# Mutating a nanobody against the anti-sigma F factor antagonist

The target is the anti-sigma F factor antagonist from Eubacteriales, a small protein that helps regulate bacterial sporulation.

Target sequence: MDKVQLKYETNNNTLIVELEGELDHHVAEDIRIELDDIIERKRIRNLIFDMGLLHFMDSSGIGVIMGRYKNISKLGGKVAVVEVPDKIDKIFTLAGLYRIVEKYQNKREAINRM

The site has two parts. A helical face carries acidic Asp30, Glu34, Asp37 and Glu40, hydrophobic Ile31 and Ile33, and basic Arg41 and Lys42. Beside it lies a strand containing Val4, Gln5, Leu6 and Tyr8, with the loop residues Asp2, Lys3 and Val27 nearby.

The binder is a 124-residue nanobody with three variable loops, CDR1, CDR2 and CDR3.

Starting sequence: AVQLQASGGGFVQPGGSLRLSCAASGFTPDILKMGWFRQAPGKEREFVSYIYLLRVDTYYEDSVKGRFTISRDNSKNTVYLQMNSLRAEDTATYYCAASDPSYNKNPLKMFDYWGQGTQVTVSS

In silico complex, binder last:
């Protein structure tokens, strides 16, 4: 809950978001606002979520990803997740997230394949 | 490098108002947000407020909500803190800060660049 951290890097028009900690309803709105500001400011067209340090996510966290997919796809772009821990992978599978976002092993693979 | 110049501090009676300004120079295009922090003698530095420079979303520490207002100018290189209904516990050195893109729930860990402080003293 109180240990979430996001770090960002860009590769051309692709934003890579490194998530650490817990992405839940306590922080989801803050994270939506932050991501939308960066996407607009940097004219981002593709989005990669690095889940390697994420150890918890609830439905609010799923909503953050789905909301960004909806916006990015309107621009013709793609959303991917990488470094997905097993526990998070189960959540994503049950939520049906892989029907709309792509999964790759790491950010290098995602950048190359998107 | 980013340089931050804070000004507008002073002495004021309880219930009074002050307006702080922070001007950024040496600016990188990646500065996403700017904010204010304060530190009273013998206490830890604490978050006061921050603002996203493009979308203008604002955040406040609970004890200042409704009394303080953060804003930015049209050029987006200056932010202001309007402090109304000041109380003795608002006495502190106020520091301006700016951030490259990063998020942490603890605002103290989000900000990369810090200015010199400006003193606010609220005393009868």
């Amino acid at each position: 809950m109180d240990k979430v951290q996001l770090k960002y890097e860009t590769n051309n028009n692709t934003l890579i978001v490194e998530l650490e900690g817990e992405l839940d309803h306590h922080v989801a709105e803050d994270i939506r606002i932050e991501l939308d500001d960066i996407i607009e400011r940097k004219r981002i067209r593709n989005l990669i979520f690095d889940m390697g340090l994420l150890h918890f996510m609830d439905s609010s966290g799923i909503g953050v990803i789905m909301g960004r997919y909806k916006n990015i796809s309107k621009l013709g772009g793609k959303v991917a997740v990488v470094e997905v821990p097993d526990k998070i992978d189960k959540i994503f599978t049950l939520a049906g997230l892989y029907r709309i976002v792509e999964k790759y092993q790491n950010k290098r693979e995602a950048i190359n394949r998107m | 490098a980013v340089q931050l110049q804070a000004s507008g501090g002073g002495f004021v009676q309880p219930g009074g108002s002050l307006r702080l300004s922070c001007a950024a120079s040496g600016f990188t295009p990646d500065i996403l947000k700017m904010g204010w922090f304060r530190q009273a003698p013998g206490k830890e530095r604490e978050f006061v407020s921050y603002i996203y420079l493009l979308r203008v979303d604002t955040y406040y520490e609970d004890s200042v909500k409704g009394r303080f207002t953060i804003s930015r100018d049209n050029s987006k290189n200056t932010v202001y803190l309007q402090m109304n209904s000041l109380r003795a516990e608002d006495t502190a050195t106020y520091y301006c800060a700016a951030s490259d893109p990063s998020y942490n729930k603890n605002p103290l860990k989000m900000f990369d660049y810090w200015g010199q402080g400006t003193q606010v003293t609220v005393s009868s």

Residues are numbered sequentially along each chain, not by an antibody scheme. Every structure and binding effect here is a computational prediction, not a measurement. Each variant is compared with the parent sequence, meaning the best design so far.

## Ser102→Glu + Lys105→Ser

The binder is modified through Ser102→Glu + Lys105→Ser, and its predicted affinity falls. Both mutations make CDR3 more negative, which may suit an acidic site poorly. However, neither the starting design nor this variant can be placed reliably on the target, so contacts offer no explanation.

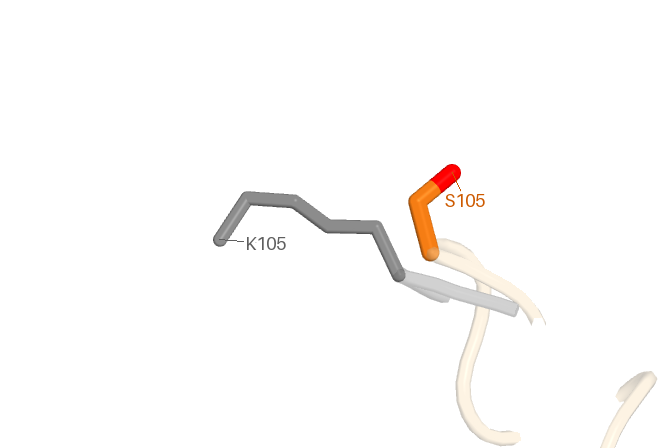
Lys105→Ser, with the old binder laid onto the new pose, the old side chain gray and the new orange; target residues, blue in close-ups, are too distant to appear. Each close-up shows one of several predicted models, with close polar atoms joined by dashes; only those that persist from model to model count as bonds in the text.

## Ile31→Lys

When Ile31→Lys is introduced into the parent sequence, predicted binding declines. A hydrophobic CDR1 side chain becomes long and positively charged. The binding geometry stays uncertain, but adding positive charge evidently does not guarantee a gain at an acidic site.

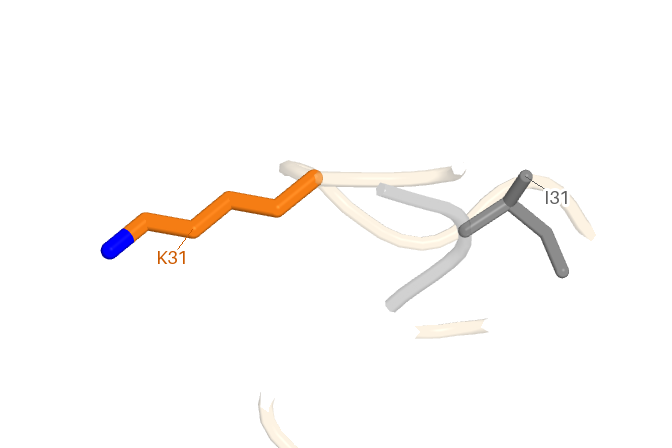
Ile31→Lys, with the old binder overlaid on the new pose and no target residue near enough to draw.

## Leu54→Gly + Tyr103→Thr

The Leu54→Gly + Tyr103→Thr variant is predicted to bind less tightly than the parent sequence. CDR2 loses an aliphatic side chain and CDR3 an aromatic ring. Less surface is available for burial, a possible cause that cannot be checked without a dependable model of the complex.

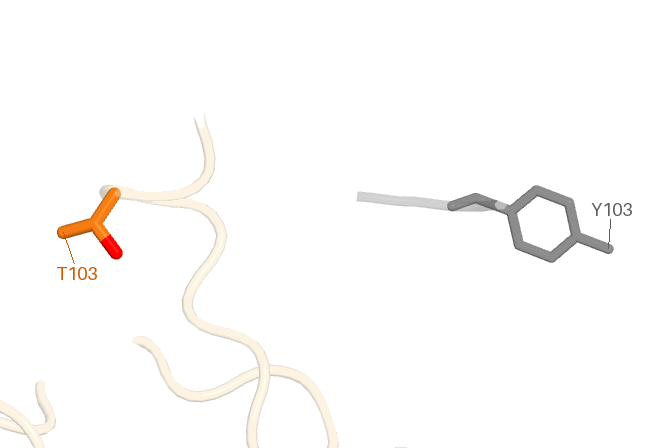
Tyr103→Thr, with the old binder superimposed on the new pose and no target residue in range.

## Leu54→Phe + Tyr103→Arg

In this binder, Leu54→Phe + Tyr103→Arg reduces computed binding. The same positions now receive large side chains, one aromatic and one charged, so bulk alone does not seem sufficient. Again there are no trustworthy contacts to interpret, and the starting design remains the parent.

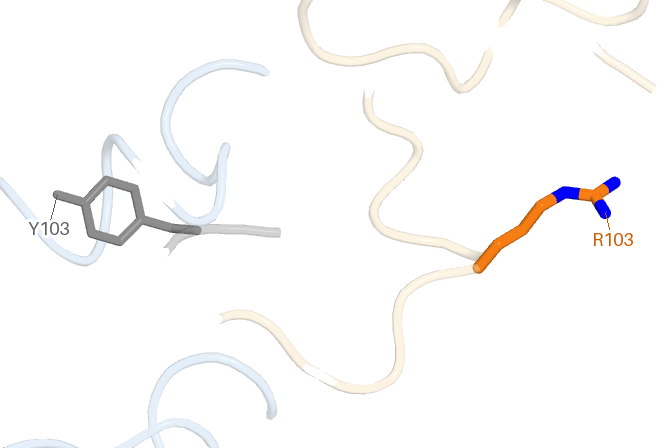
Tyr103→Arg, with the old binder laid onto the new pose and no target residue close enough to show.

## Lys105→Thr

What Lys105→Thr does to predicted binding is improve it. The nanobody now takes a well-defined position, in which Thr105 of CDR3 hydrogen bonds to the backbone of target Lys3.

Threonine holds a hydroxyl close to its own main chain, which plausibly suits a close approach to the target backbone better than a long, flexible lysine. Serine also has a hydroxyl, but it appears only alongside Ser102→Glu, so its own effect is unknown. Thr105 is carried forward.

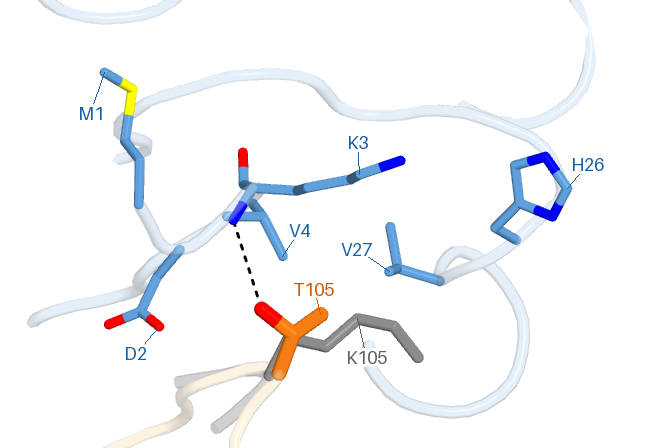
Lys105→Thr near target Asp2, Lys3, Val4 and Val27.

## Tyr52→His

The mutation is Tyr52→His, and predicted affinity worsens. In the parent, this CDR2 tyrosine lies against target Ile33, Glu34 and Asp37 and hydrogen bonds to Glu34. With histidine, the complex is no longer reliably defined. The smaller ring probably cannot both cover the helix and reach the carboxylate, and Tyr52 stays.

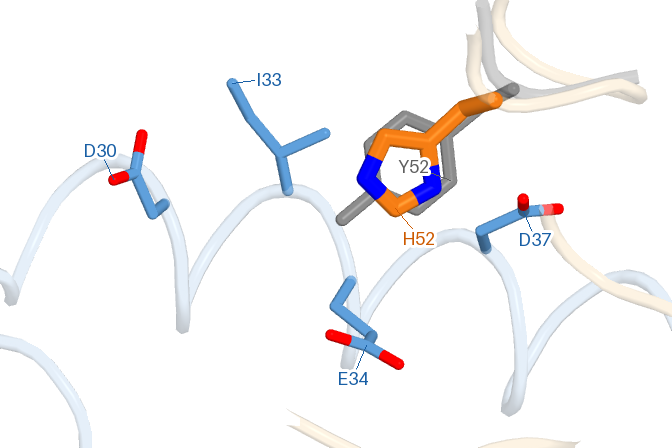
Tyr52→His beside target Asp30, Ile33, Glu34 and Asp37.

## Tyr59→Trp

Through Tyr59→Trp, the binder's modelled affinity rises. In CDR2, tyrosine's hydrogen bond to target Asp30 gives way to tryptophan resting against that residue. Elsewhere, binder Thr105 gains contact with target Val4, while binder Arg55 loses a backbone hydrogen bond to target Asp37. The benefit could come from the broader ring or from these wider adjustments. Trp59 enters the parent sequence.

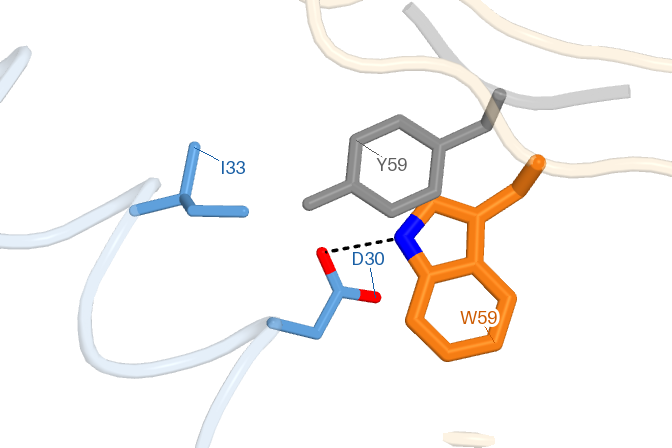
Tyr59→Trp with target Asp30 and Ile33.

## Leu32→Asn + Pro101→Gly

When Leu32→Asn + Pro101→Gly is introduced, predicted binding improves. Leu32 in CDR1 touches target Glu34, Asp37 and Ile38, a largely charged setting for a hydrocarbon. Asparagine instead hydrogen bonds to target Asp37 and leans on Arg41, which looks like a better chemical match.

In CDR3, Pro101 sits against target Tyr8, Ile38 and Lys42, whereas glycine only grazes Tyr8 and Glu34. Other contacts along the loop change too. Binder Tyr103 leaves target Val4 and Ile31, binder Thr105 loses its hydrogen bond to the target's Lys3 backbone, and binder Lys109 comes close to that similarly charged lysine.

The new polar contact or glycine's flexibility may outweigh these apparent costs, but neither mutation is tested alone. Both are kept.

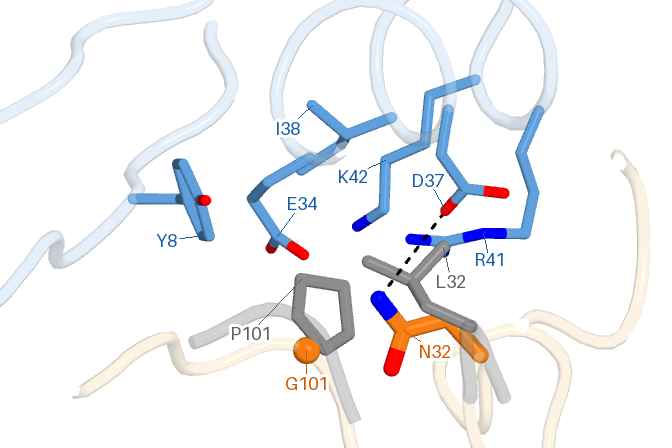
Leu32→Asn + Pro101→Gly among target Tyr8, Glu34, Asp37, Ile38, Arg41 and Lys42.

## Leu54→Ile

The complex with the Leu54→Ile variant is computed to be weaker than the parent's. Leucine in CDR2 touches target Glu40 and Arg41, while isoleucine retains only Arg41. The two are isomers, so shape is the likely issue: isoleucine branches nearer the backbone. Binder Lys109 also moves away from target Lys3, but any relief from repulsion seems insufficient. Leu54 stays.

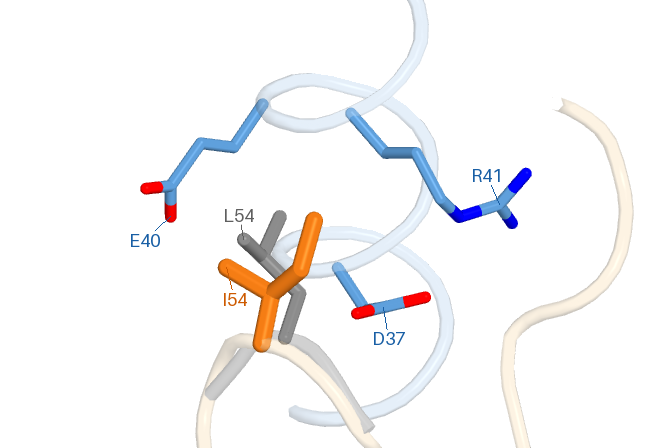
Leu54→Ile next to target Asp37, Glu40 and Arg41.

## Asp57→Pro + Tyr103→Phe

In this binder, Asp57→Pro + Tyr103→Phe reduces predicted binding. Phenylalanine preserves tyrosine's main-chain hydrogen bond with target Leu6 and its packing against Leu6, Asp30 and Glu34, but has no hydroxyl to offer Asp30. Proline, like aspartate, touches target Ile33, and binder Lys109 again parts from target Lys3.

Either the missing hydroxyl or proline's constraint on the CDR2 backbone could be responsible. Neither mutation is kept.

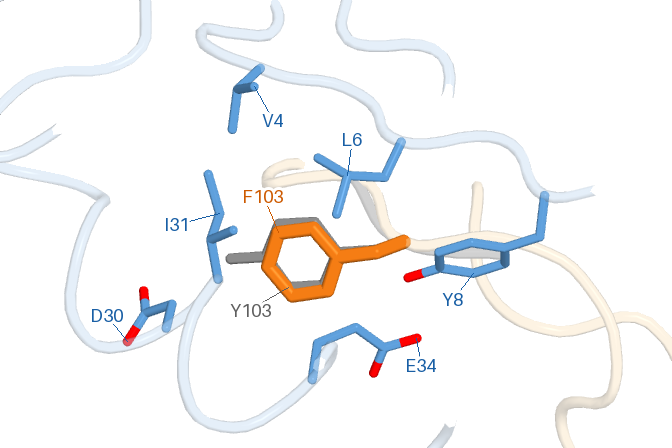
Tyr103→Phe among target Val4, Leu6, Tyr8, Asp30, Ile31 and Glu34.

## Tyr103→Leu

The effect of Tyr103→Leu on predicted binding is to reduce it sharply. Leucine keeps the main-chain bond with target Leu6 and still touches Leu6 and Glu34. It gains target Ile31 but loses both packing and hydrogen bonding with target Asp30. The close approach of binder Lys109 to target Lys3 also disappears.

A broad, flat ring probably fills the space between strand and helix better than a shorter, branched side chain. Tyr103 is retained.

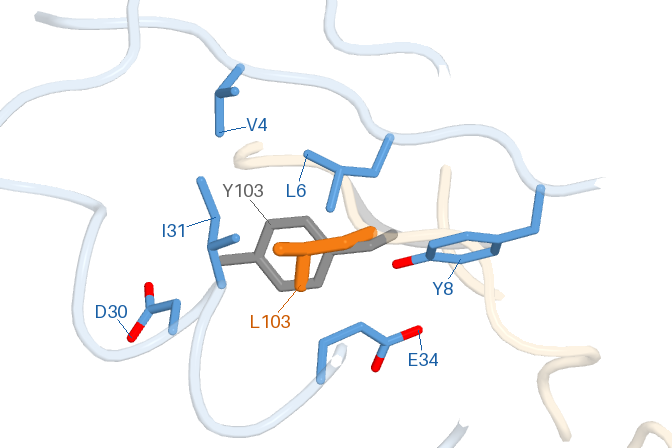
Tyr103→Leu with target residues including Leu6, Asp30, Ile31 and Glu34.

## Lys33→Ala

Next is Lys33→Ala, and computed affinity is far worse. In the parent, this CDR1 lysine forms a salt bridge with target Glu34. Alanine has neither the charge nor the reach, and the variant has no reliable placement on the target. The ion pair therefore appears to help anchor the nanobody, and Lys33 stays.

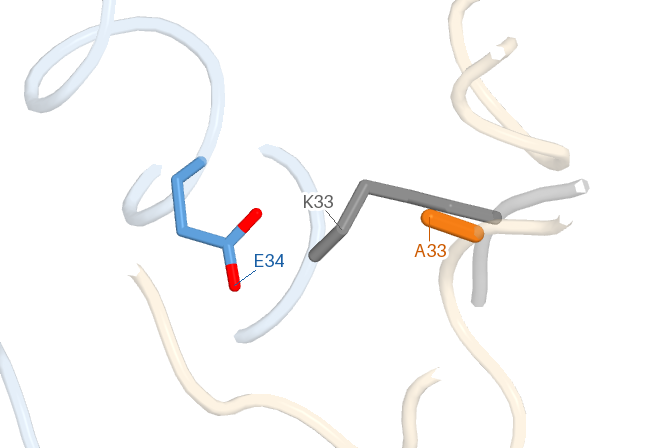
Lys33→Ala with target Glu34.

## Trp59→Tyr

The binder is modified through Trp59→Tyr, and its expected affinity rises. Tryptophan rests against target Asp30 and Ile33. Tyrosine gives up Ile33 but both touches Asp30 and hydrogen bonds to it.

In CDR3, Asn104 gains packing and a hydrogen bond with target Asp2, and Thr105 recovers its bond to the backbone of target Lys3. Binder Lys109 moves clear of that lysine. Binder Tyr103 loses its contacts with target Asp30, so its hydrogen bond there seems dispensable in this setting.

This mutation reverses an earlier favorable one, but the parent has since acquired Asn32 and Gly101. The preference at position 59 may depend on that background, although variability in the predictions could also contribute. Tyr59 is carried forward.

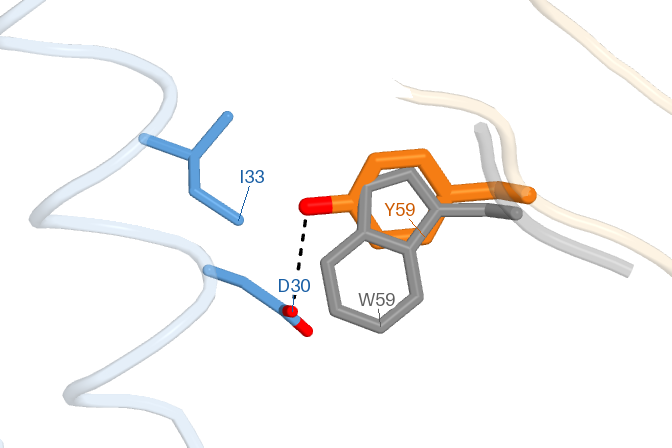
Trp59→Tyr beside target Asp30 and Ile33.

## Val56→Gly + Asp57→Tyr

When Val56→Gly + Asp57→Tyr is introduced into CDR2, modelled binding improves. Position 56 makes no lasting target contact as either residue. Position 57 lies against target Ile33 before and after, while binder Arg55 stops packing against target Asp36 and Asp37.

An aromatic ring is a more natural partner for isoleucine than a carboxylate, and the exchange removes negative charge near an acidic helix. Glycine may also help the loop turn, so the gain belongs to the pair. Both join the parent sequence.

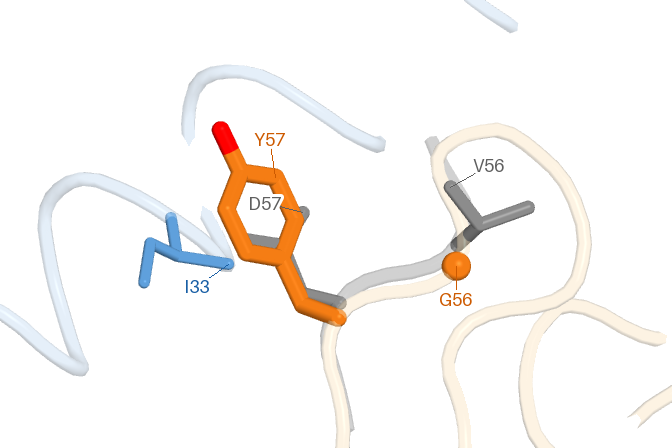
Val56→Gly + Asp57→Tyr with target Ile33.

## Thr105→Ile

The Thr105→Ile variant is predicted to hold the target less tightly than the parent does. Threonine's hydroxyl bonds to the backbone of target Lys3 and Val4. Isoleucine still touches both, keeps the main-chain pairing with Val4 and reaches target Val27, but it cannot form the side-chain hydrogen bonds. Binder Asn104 also loses its hold on target Asp2, and binder Lys109 no longer packs there.

Extra hydrophobic contact apparently does not repay the lost polar interactions. Thr105 stays.

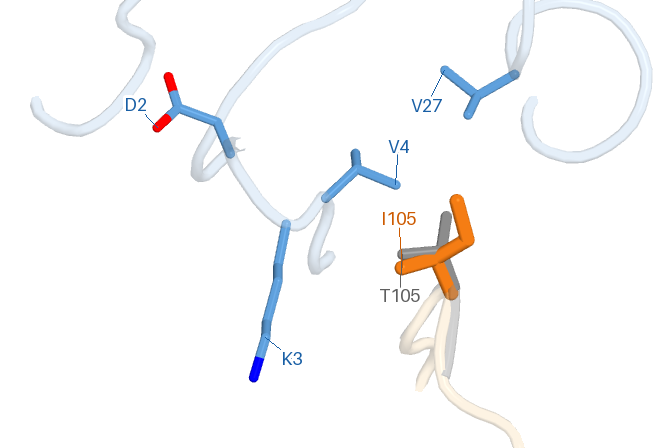
Thr105→Ile near target Asp2, Lys3, Val4 and Val27.

## Leu54→Ile + Tyr103→Ser

In this binder, Leu54→Ile + Tyr103→Ser greatly reduces predicted binding. The parent's Leu54 touches target Glu40, and its Tyr103 pairs with the backbone of target Leu6 while nestling among Leu6, Ile31 and Glu34. The variant has no dependable binding geometry.

Ile54 alone is unfavorable in an earlier parent, and losing the ring at position 103 plausibly adds to the cost, though the shares cannot be separated. The parent is unchanged.

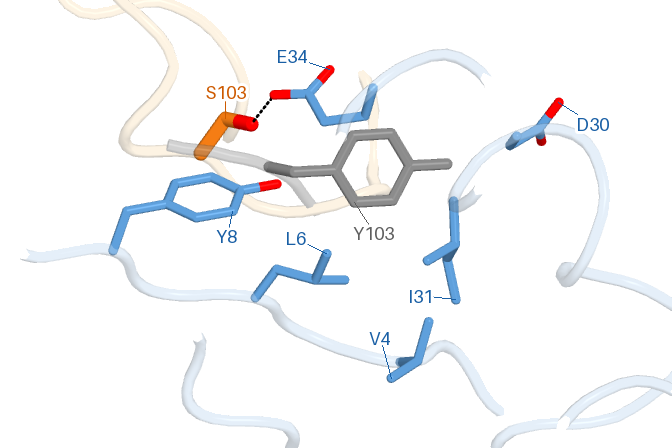
Tyr103→Ser among target Val4, Leu6, Tyr8, Asp30, Ile31 and Glu34.

## Tyr103→Leu in the updated parent

What Tyr103→Leu does to computed binding in this background is reduce it. Leucine keeps the main-chain bond with target Leu6 and the packing against Leu6, Ile31 and Glu34, and adds target Asp30. Binder Asn32 gains a hydrogen bond to target Glu34, while binder Asn104 loses its contacts with target Asp2.

The penalty is milder than before, but tyrosine wins in both backgrounds. Touching the same neighbors probably does not mean filling the space between them equally well. Tyr103 stays.

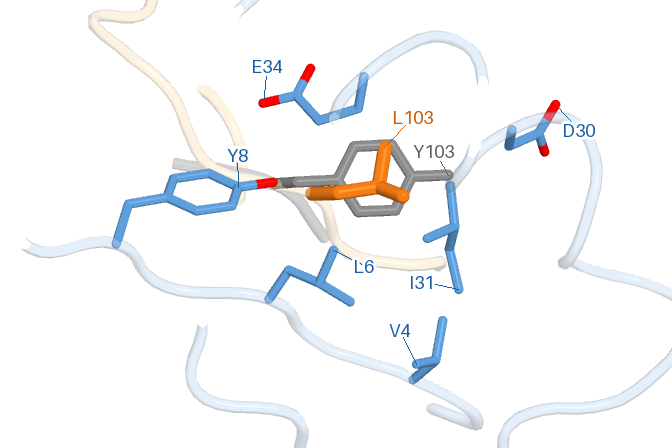
Tyr103→Leu beside target Val4, Leu6, Tyr8, Asp30, Ile31 and Glu34.

## The resulting design

The best design overall is the Val56→Gly + Asp57→Tyr variant. It differs from the start by Leu32→Asn + Val56→Gly + Asp57→Tyr + Pro101→Gly + Lys105→Thr. Its predicted binding is far better than the start's, and its interface is modelled with confidence.

Final sequence: AVQLQASGGGFVQPGGSLRLSCAASGFTPDINKMGWFRQAPGKEREFVSYIYLLRGYTYYEDSVKGRFTISRDNSKNTVYLQMNSLRAEDTATYYCAASDGSYNTNPLKMFDYWGQGTQVTVSS

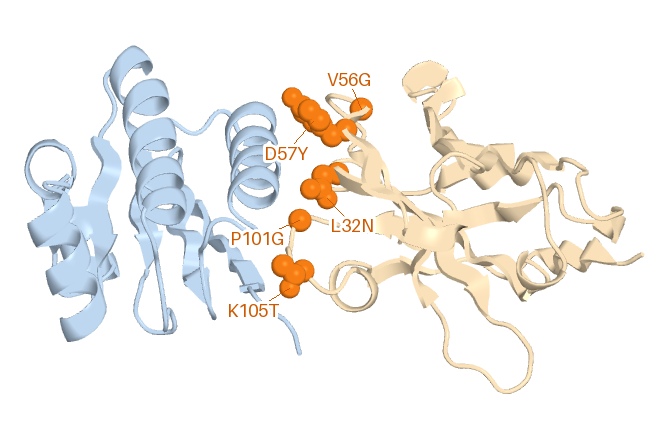
The whole final complex, with the target pale blue, the binder pale orange and the side chains that differ from the start as orange spheres.

## What this target wants from a binder

Along the target's helix, the predictions favor complementary charges and hydrogen-bond donors. Binder Lys33 pairs with target Glu34, and binder Asn32, introduced together with Gly101, bonds to target Asp37. Salt bridges also join binder Arg55 to target Glu40 and binder Asp30 to target Lys42, although no variant tests them.

In CDR2, the models favor tyrosines: Tyr52 across target Ile33, Glu34 and Asp37, Tyr57 (together with Gly56) on target Ile33, and, in the final background, Tyr59 at target Asp30. Leucine suits position 54, beside target Glu40.

Along the strand, they favor a CDR3 that pairs its backbone with target Val4 and Leu6. Binder position 103 prefers tyrosine between strand and helix, and position 105 prefers threonine with its hydroxyl toward the target backbone. Binder Asn104 and Lys109 complete this edge at target Asp2.

The predictions argue against removing the binder's Lys33, shrinking Tyr52 or Tyr103, or placing isoleucine at position 54 or 105. Added hydrophobic contact appears to be a poor trade where it displaces a well-placed polar group.